# Mutating an antibody Fv against a CAP domain-containing protein

The target is a CAP domain-containing protein from Streptomycetaceae.

Target sequence: MAPKASAAPASGAVAEVLALVNQERAAVGCPALTLNAKLTAAAQSHSQDMAAHADMSHTGSDGSDPGQRITRAGYTWSTYGENVAYGYSSPAAVMEGWMNSPGHKRNILDCSFKEIGIGYAQPNHYWTQDFGAAR

Starting Fv, with VH and VL each numbered sequentially: VH: QVQLVQSGAEVRKPGASVKVSCKASGDDFNKFTISWVRQAPGQGLEWMGGIDLGDGETNYAQAFQGRVTITANESTSTAYMELSSLRSEDTAIYYCARRAVKKPGFAYWGAGTLVTVSS VL: DIQMTQSPSTLSASIGDRVTITCRASEGINIFLAWYQQKPGKAPKLLIYKASNLDSGAPSRFSGSGSGTDFTLTISSLQPDDFATYYCQQLSLLPKTFGGGTKLEIK

Co-folded model of the target and the binder:
């Protein structure tokens, strides 16, 4: 019996990105991702770091990579992925941008991921998706 | 300390391509974006594009879109910039540049690679 | 693209003078502005980051100020080593555009 759709997170933008991600995954037969609090803490912190330094990158201002950040947030991963973007003012726009980029699209459509964290920060609309599967 | 070491000077004819390398060394744990900046003789600095060494994602200035290709070998911390369909106006010094830990702005620069385009 | 307008394009000054160079962005860039010094035949050198933070390799006579669209680089008492070309760069949005430069010459 397939689980019910996961409870939506409190944030409207985060919930909308999650819904759009799961629409794309359903279209290719991947299981839906569930929002994970530890991955979301990592993604939110990274979005805030990018916004504070005006630097869209997978490398944090402290030199950290995504695996280091999600480990620091307490997520014990067997695999992970990350998408970042800036300048998209809505969930629909950032999702369209990611789905038109082969590398970002590959992360979204990787059926091996089970969980996701989503971050969003101002100014300049910094978005982060942190994908994971627990060890 | 971080060093950015660039390949040597190049001479090309109009219509050719050139590829310049930039190897980062000195901080093995940091995959900050490598940017490319050019400077024509007697002219100012012009940002061309950059590559995120963590995932290979690139961004290009509009003026170079379609002519510039930036690539990287992540395992050697080396970025490459290829400029095609060269014109005499492309004669310039080409720099690579990168930020420092905790500090935005280009704290590290290569020494520059002179590319001369002449018929 | 954000246009960076730097003025003056050339400035003549004497040792000991207080020098002010300005940079104006075509839209708000918050504090995400850097200043560079470049001498002939050399790569640019970072002086100021985030509009007002002095880089550790820069002399204390250099200071930066401003936010939003209007920014200023100040040299409090000009030294012989300061005759160079100065560039601002915005780091708020891609492309990370530079100003046109200010050449500081000895009077």
């Amino acid at each position: 019996m397939a689980p019910k759709a996961s409870a939506a997170p409190a944030s409207g933008a985060v919930a909308e990105v999650l819904a759009l991600v799961n629409q794309e995954r359903a279209a290719v037969g991947c299981p839906a991702l569930t929002l994970n609090a530890k991955l979301t803490a990592a993604a939110q912190s990274h979005s805030q770091d990018m916004a504070a330094h005006a630097d869209m990158s997978h490398t944090g201002s402290d030199g950290s990579d995504p695996g280091q950040r999600i480990t620091r947030a307490g997520y014990t991963w067997s695999t992970y992925g990350e998408n970042v973007a800036y300048g998209y003012s809505s969930p629909a726009a950032v999702m369209e941008g990611w789905m038109n980029s082969p590398g970002h699209k590959r992360n979204i459509l990787d059926c091996s991921f089970k969980e996701i964290g989503i971050g969003y920060a101002q100014p300049n609309h910094y978005w982060t998706q942190d994908f994971g599967a627990a060890r | 300390q971080v060093q950015l070491v660039q390949s040597g000077a190049e001479v090309r004819k109009p219509g050719a391509s050139v590829k310049v390398s930039c190897k980062a060394s000195g901080d093995d744990f940091n995959k900050f974006t490598i940017s490319w900046v050019r400077q024509a003789p007697g002219q100012g600095l012009e940002w061309m594009g950059g590559i995120d060494l963590g995932d290979g994602e690139t961004n290009y200035a509009q003026a170079f879109q379609g002519r510039v290709t930036i690539t990287a070998n992540e395992s050697t911390s080396t970025a490459y910039m290829e400029l095609s369909s060269l014109r005499s106006e492309d004669t310039a010094i080409y720099y690579c540049a990168r930020r420092a830990v905790k500090k935005p702005g280009f704290a590290y620069w290569g020494a520059g690679t002179l590319v001369t385009v002449s018929s | 693209d954000i246009q960076m307008t730097q003025s003056p394009s050339t400035l003549s000054a004497s040792i000991g003078d207080r020098v002010t160079i300005t940079c104006r962005a075509s839209e708000g860039i918050n504090i995400f502005l850097a200043w560079y010094q470049q001498k002939p035949g050399k790569a640019p050198k970072l002086l100021i980051y985030k509009a007002s933070n002095l880089d550790s390799g820069a002399p204390s006579r250099f200071s930066g100020s401003g936010s939003g669209t209007d920014f200023t680089l100040t040299i409090s008492s000009l030294q012989p080593d300061d005759f160079a070309t100065y560039y601002c760069q915005q780091l708020s949005l891609l492309p990370k555009t530079f100003g046109g430069g200010t050449k500081l010459e000895i009077k």

All structures and binding outcomes here are predictions from a modeled interface, not measurements.

1. What does VL Lys50Trp, in CDR-L2, do to the starting design? It is predicted to strengthen binding. The lysine only grazes target Ala52 and His53, whereas the tryptophan lies against target Ala2, Pro3 and His53 and hydrogen-bonds to the backbone of Ala52. Nearby, VL Phe32 trades target His53 for Pro123, and VH Lys102 gains contact with target Asp62. A broad, rigid indole probably covers this patch of small side chains and rings better than a flexible, charged lysine can. The variant becomes the working design.

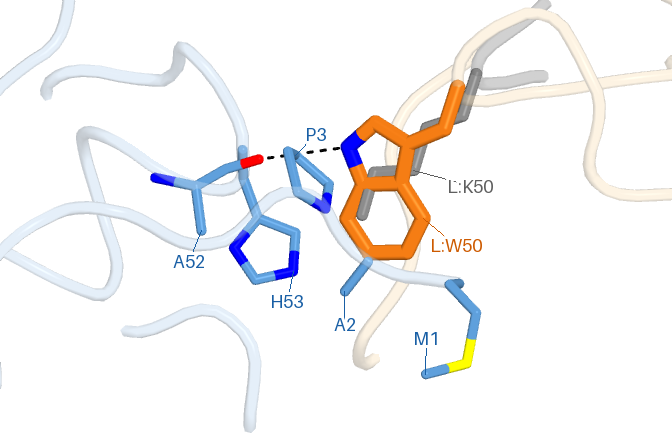
VL Lys50Trp, with the old side chain in gray, the new one in orange, and target Met1, Ala2, Pro3, Ala52 and His53 in blue. Here and below, any dashes link polar atoms that lie close in one sampled model; the discussion ignores those that don't recur across predictions.

2. How does the working design respond to VH Phe32Ser with VL Trp50Tyr? It is far less likely to bind, by the model, and both mutations are dropped. VH Phe32, in CDR-H1, rests on target Thr59, Ser61 and Gly63, a stretch that a small serine could hardly cover. Tyrosine keeps VL position 50 aromatic but offers less surface to target Ala2, Pro3 and His53. Either loss could matter, and the variant has no reliable modeled pose to show what replaces those contacts.

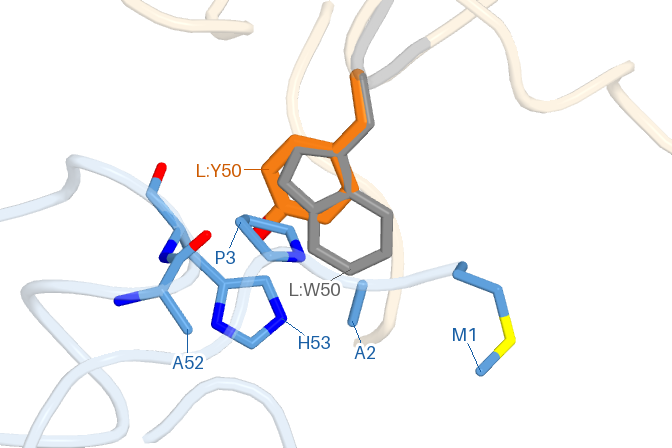
VL Trp50Tyr, overlaid on the earlier design's pose, near target Ala2, Pro3, Ala52 and His53.

3. What about VH Phe32Pro alongside VL Ser92Asn? This pair is expected to reduce affinity sharply, so the working design stands. Proline removes the aromatic ring from target Thr59, Ser61 and Gly63 and restricts the CDR-H1 backbone. In CDR-L3, VL Ser92 hydrogen-bonds to target Asn124, and the longer asparagine may not fit that geometry. Both explanations are inferences, since the model cannot place the variant with confidence.

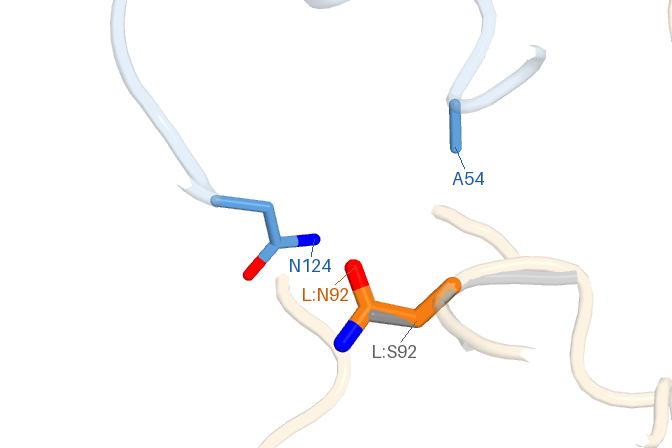
VL Ser92Asn beside target Ala54 and Asn124, shown on the earlier design's pose.

4. Does VL Asn30Asp, in CDR-L1, make a difference on its own? It is predicted to weaken binding greatly and is set aside. The asparagine only brushes target Pro123, and no dependable pose emerges for the aspartate. The two side chains are nearly the same size, so the new negative charge or a change in the loop's own hydrogen bonding may be responsible. The contacts do not explain so large an effect.

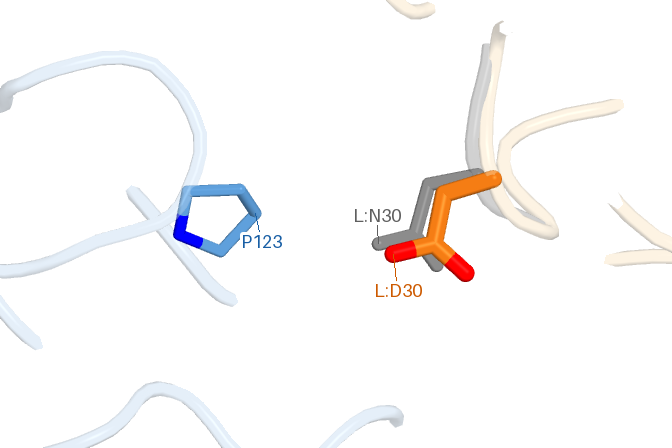
VL Asn30Asp and target Pro123, with the variant superimposed on the earlier design's pose.

5. What happens when VH Lys102Thr is combined with VL Ile31Phe? The combination is expected to hurt badly, and neither mutation is kept. VH Lys102, in CDR-H3, forms a backbone-to-backbone hydrogen bond with target Ser61 and leans on Asp62, while VL Ile31, in CDR-L1, sits against target Pro3. Threonine branches close to the backbone and could distort CDR-H3, and phenylalanine could crowd the target's proline. The variant's placement is too uncertain to confirm either idea.

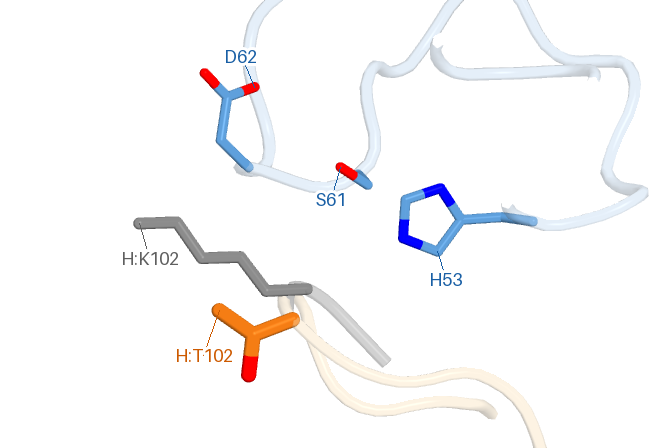
VH Lys102Thr near target His53, Ser61 and Asp62, drawn on the earlier design's pose.

6. And if VH Lys102Thr is paired with VH Asp52Ser? This is also predicted to diminish binding severely, leaving the working design as it is. VH Asp52, in CDR-H2, hydrogen-bonds to target Ser57, which a shorter serine may fail to reach, although there is no trustworthy pose to check. The threonine is common to this round and the previous one, making it a suspect, but neither round tests it alone.

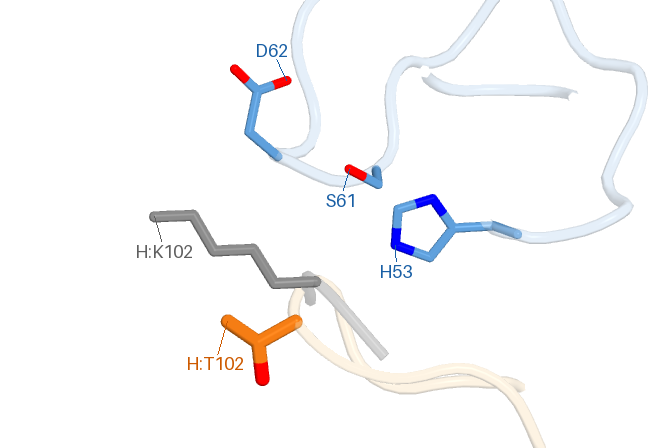
VH Lys102Thr in this round's variant, overlaid on the earlier design's pose with target His53, Ser61 and Asp62.

7. What comes of VH Lys102Gly together with the reversion VL Trp50Lys? By the model, the variant is much less likely to bind, and it is discarded. The glycine keeps the backbone hydrogen bond with target Ser61 but loses contact with Asp62. The restored VL lysine hydrogen-bonds to the backbone of target Ala52 but gives up the tryptophan's packing against Ala2, Pro3 and His53, and VL Phe32 shifts from target Pro123 back to His53. Because the hydrogen bonds survive at both mutated positions, lost side-chain packing is the likely cost.

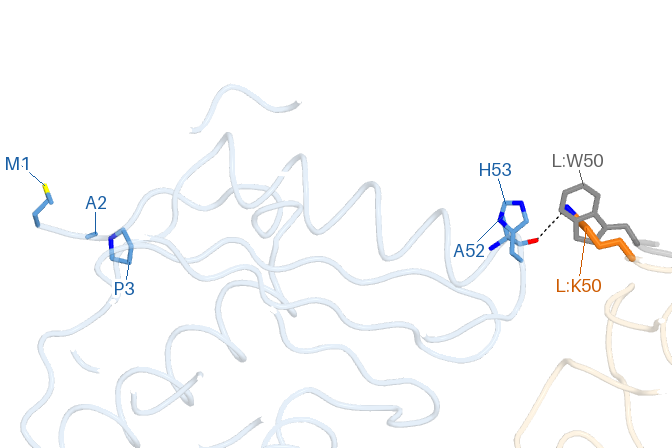
VL Trp50Lys among target Met1, Ala2, Pro3, Ala52 and His53.

8. How do VH Asp55Leu and VL Lys96Phe fare together? They are predicted to weaken binding substantially and are not carried forward. VH Asp55, in CDR-H2, lies against target His58, and VL Lys96, in CDR-L3, hydrogen-bonds to the backbone of target Ala54. Both mutations replace a charged group with a hydrocarbon that cannot make such a bond. One or both sites may need polarity, or may lack room for the new shape, but the model settles on no clear binding arrangement.

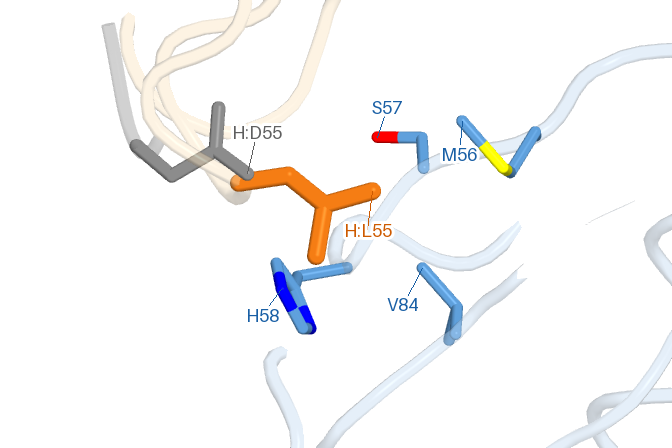
VH Asp55Leu, placed on the earlier design's pose, with target Met56, Ser57, His58 and Val84.

9. What is the effect of VH Lys102Tyr with VL Leu91Phe? The pair is predicted to boost binding greatly and gives the new working design. VH Tyr102 retains the backbone bond with target Ser61 and the contact with Asp62, and its backbone now also hydrogen-bonds to target His53. In CDR-L3, VL Phe91 presses against target Ala54, which the leucine scarcely reaches. In exchange, VH Phe32 loses target Gly63, and VL Lys96 loses its bond to the backbone of target Ala54. The aromatic rings plausibly improve the fit around target His53 and Ala54, though their contributions cannot be separated.

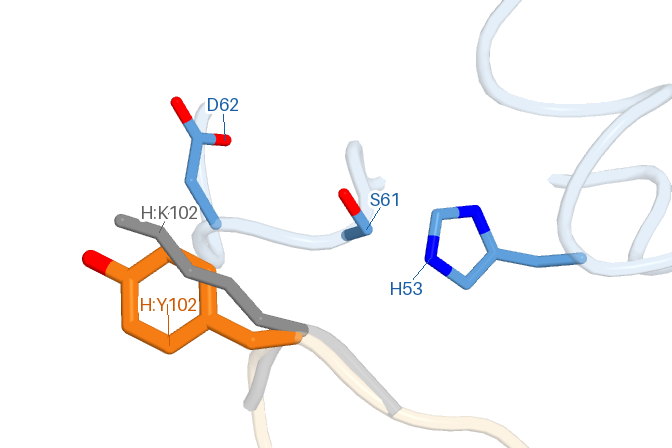
VH Lys102Tyr next to target His53, Ser61 and Asp62.

10. Where do the neighboring CDR-L3 mutations VL Leu93Ser and Leu94Asp lead? They are expected to reduce affinity steeply, so both leucines stay. VL Leu93 nestles against target Tyr86 and Asn124, and the backbone of VL Leu94 hydrogen-bonds to that tyrosine. The variant cannot be positioned reliably, but small or charged side chains are probably poorer partners for an aromatic ring. Even a backbone bond can be lost if the loop moves.

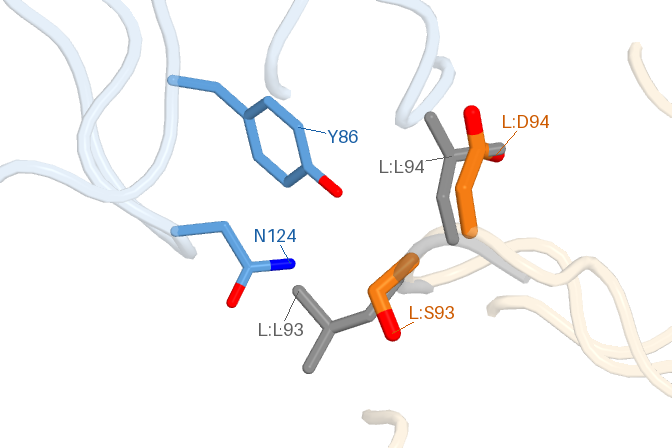
VL Leu93Ser and Leu94Asp with target Tyr86 and Asn124, superimposed on the earlier design's pose.

11. What do VH Thr33Ile in CDR-H1 and VH Gly54Trp in CDR-H2 bring? Together they are expected to enhance affinity, and both join the working design. Neither original residue touches the target consistently. Now VH Ile33 meets target Ser57, and VH Trp54 lies against target His58 and Pro66. VH Phe32 also regains target Gly63, while VH Asp52 switches its hydrogen bond from target Ser57 to the backbone of His58. The gain probably reflects newly buried surface, with histidine and proline rings being good partners for an indole, but the credit belongs to the pair.

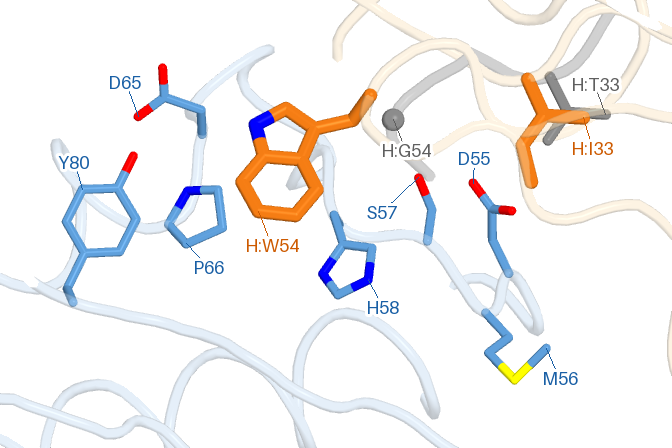
VH Gly54Trp and Thr33Ile, with target residues including Ser57, His58 and Pro66.

12. How does CDR-H1 take to VH Phe29Trp and Phe32His? The model finds this variant far less likely to bind, and the phenylalanines are retained. VH Phe29 has only a glancing contact with target Gly63, and the tryptophan makes no lasting contact at all. VH Phe32 covers target Thr59 and Gly63, whereas the histidine just skims Thr59. A smaller, more polar ring may pack poorly here, and the bulkier residue at VH position 29 may disturb the loop's shape.

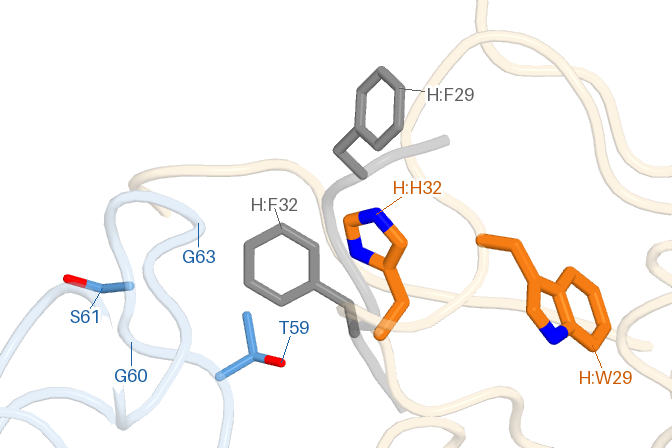
VH Phe32His and Phe29Trp beside target Thr59, Gly60, Ser61 and Gly63.

13. What follows from VH Tyr102Arg and Pro104Val, both in CDR-H3? They are predicted to diminish binding markedly and are left behind. The arginine holds on to target Ser61 and Asp62 but lacks the backbone hydrogen bond to His53. The valine makes fuller contact with target His53 than the proline does, yet VL Trp50 loses its bond to the backbone of target Ala52, and VL Phe32 loses target Pro123. A local gain in contact thus seems to be outweighed by a poorer fit nearby.

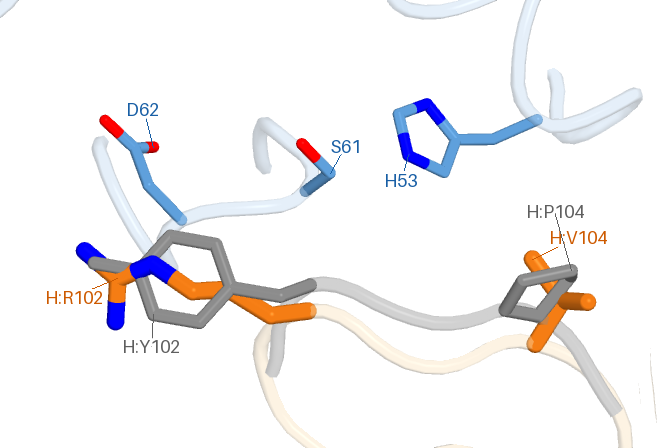
VH Tyr102Arg and Pro104Val with target His53, Ser61 and Asp62.

14. Does the picture change with VH Asp55Phe and VL Asn53Tyr? These mutations are expected to hurt considerably, and the working design is unchanged. At this stage VH Asp55 hydrogen-bonds to target His58, and VL Asn53, in CDR-L2, to the backbone of target Met1. Large rings would struggle to reproduce the bonds of these short polar side chains, though no convincing pose is available to show it. As in round 8, a hydrophobic residue at VH position 55 is only one of the possible causes.

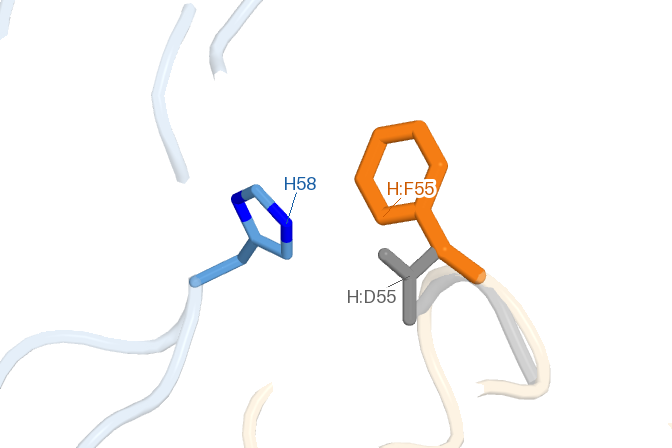
VH Asp55Phe and target His58, drawn on the earlier design's pose.

15. What if VH Arg99His accompanies VH Tyr102Arg? The pair is predicted to weaken binding by a wide margin and is not adopted. VH Arg99, in CDR-H3, forms a salt bridge with target Asp55 and touches Ser61, while the shorter, mostly neutral histidine manages only a hydrogen bond to that aspartate. VH Arg102 again keeps target Ser61 and Asp62 but loses the bond to His53. Farther away, VH Ile33 leaves target Ser57, VH Asp55 loses its bond to target His58, and VH Asp52 switches back to target Ser57. The changes in CDR-H3 appear to unsettle the other VH loops.

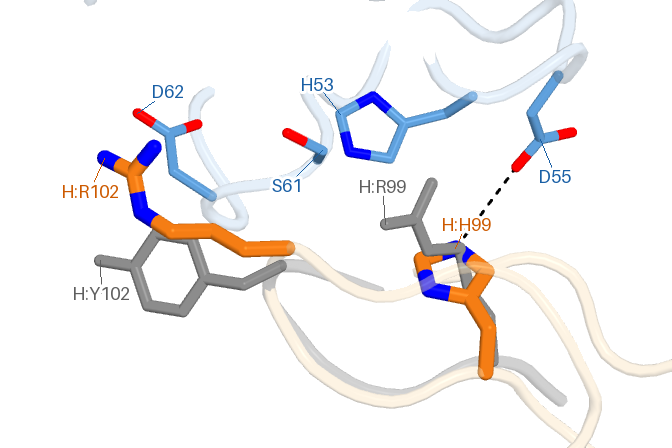
VH Tyr102Arg and Arg99His near target His53, Asp55, Ser61 and Asp62.

The best design is the one from round 11, carrying VH Thr33Ile, Gly54Trp and Lys102Tyr with VL Lys50Trp and Leu91Phe. By the model, it is far more likely to bind than the starting Fv, and its interface is predicted with confidence.

Final sequence: VH: QVQLVQSGAEVRKPGASVKVSCKASGDDFNKFIISWVRQAPGQGLEWMGGIDLWDGETNYAQAFQGRVTITANESTSTAYMELSSLRSEDTAIYYCARRAVYKPGFAYWGAGTLVTVSS VL: DIQMTQSPSTLSASIGDRVTITCRASEGINIFLAWYQQKPGKAPKLLIYWASNLDSGAPSRFSGSGSGTDFTLTISSLQPDDFATYYCQQFSLLPKTFGGGTKLEIK

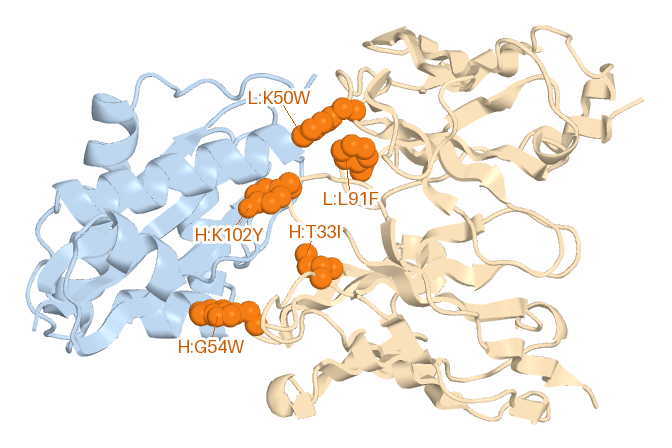
The whole final complex, with the target in pale blue, the binder in pale orange and the side chains that differ from the start as orange spheres.

For this target, the predictions favor aromatic and hydrophobic side chains that add packing around existing polar contacts. The clearest case, because it is tested alone, is tryptophan at VL position 50, against target Ala2, Pro3 and His53. VH Tyr102 and VL Phe91 are favored as a pair around target His53, Ala54, Ser61 and Asp62, as are VH Ile33 and Trp54 over target Ser57, His58 and Pro66.

On the evidence of paired mutations, the predictions also favor keeping a phenyl ring at VH position 32 against target Thr59, a long positive side chain at VH position 99 for target Asp55, and leucines at VL positions 93 and 94 beside target Tyr86. Short polar residues appear to suit the hydrogen-bonding sites: VH Asp52 and Asp55 at target His58, VL Asn53 at target Met1, and VL Ser92 at target Asn124.

The model argues against shrinking the packing residues or making them polar, trading short hydrogen-bonding side chains for hydrophobic bulk, and placing aspartate at VL position 30. Threonine, glycine and arginine at VH position 102 appear only in variants predicted to bind much more weakly. Added bulk looks most promising where it reaches uncovered target surface and leaves most of the polar network in place.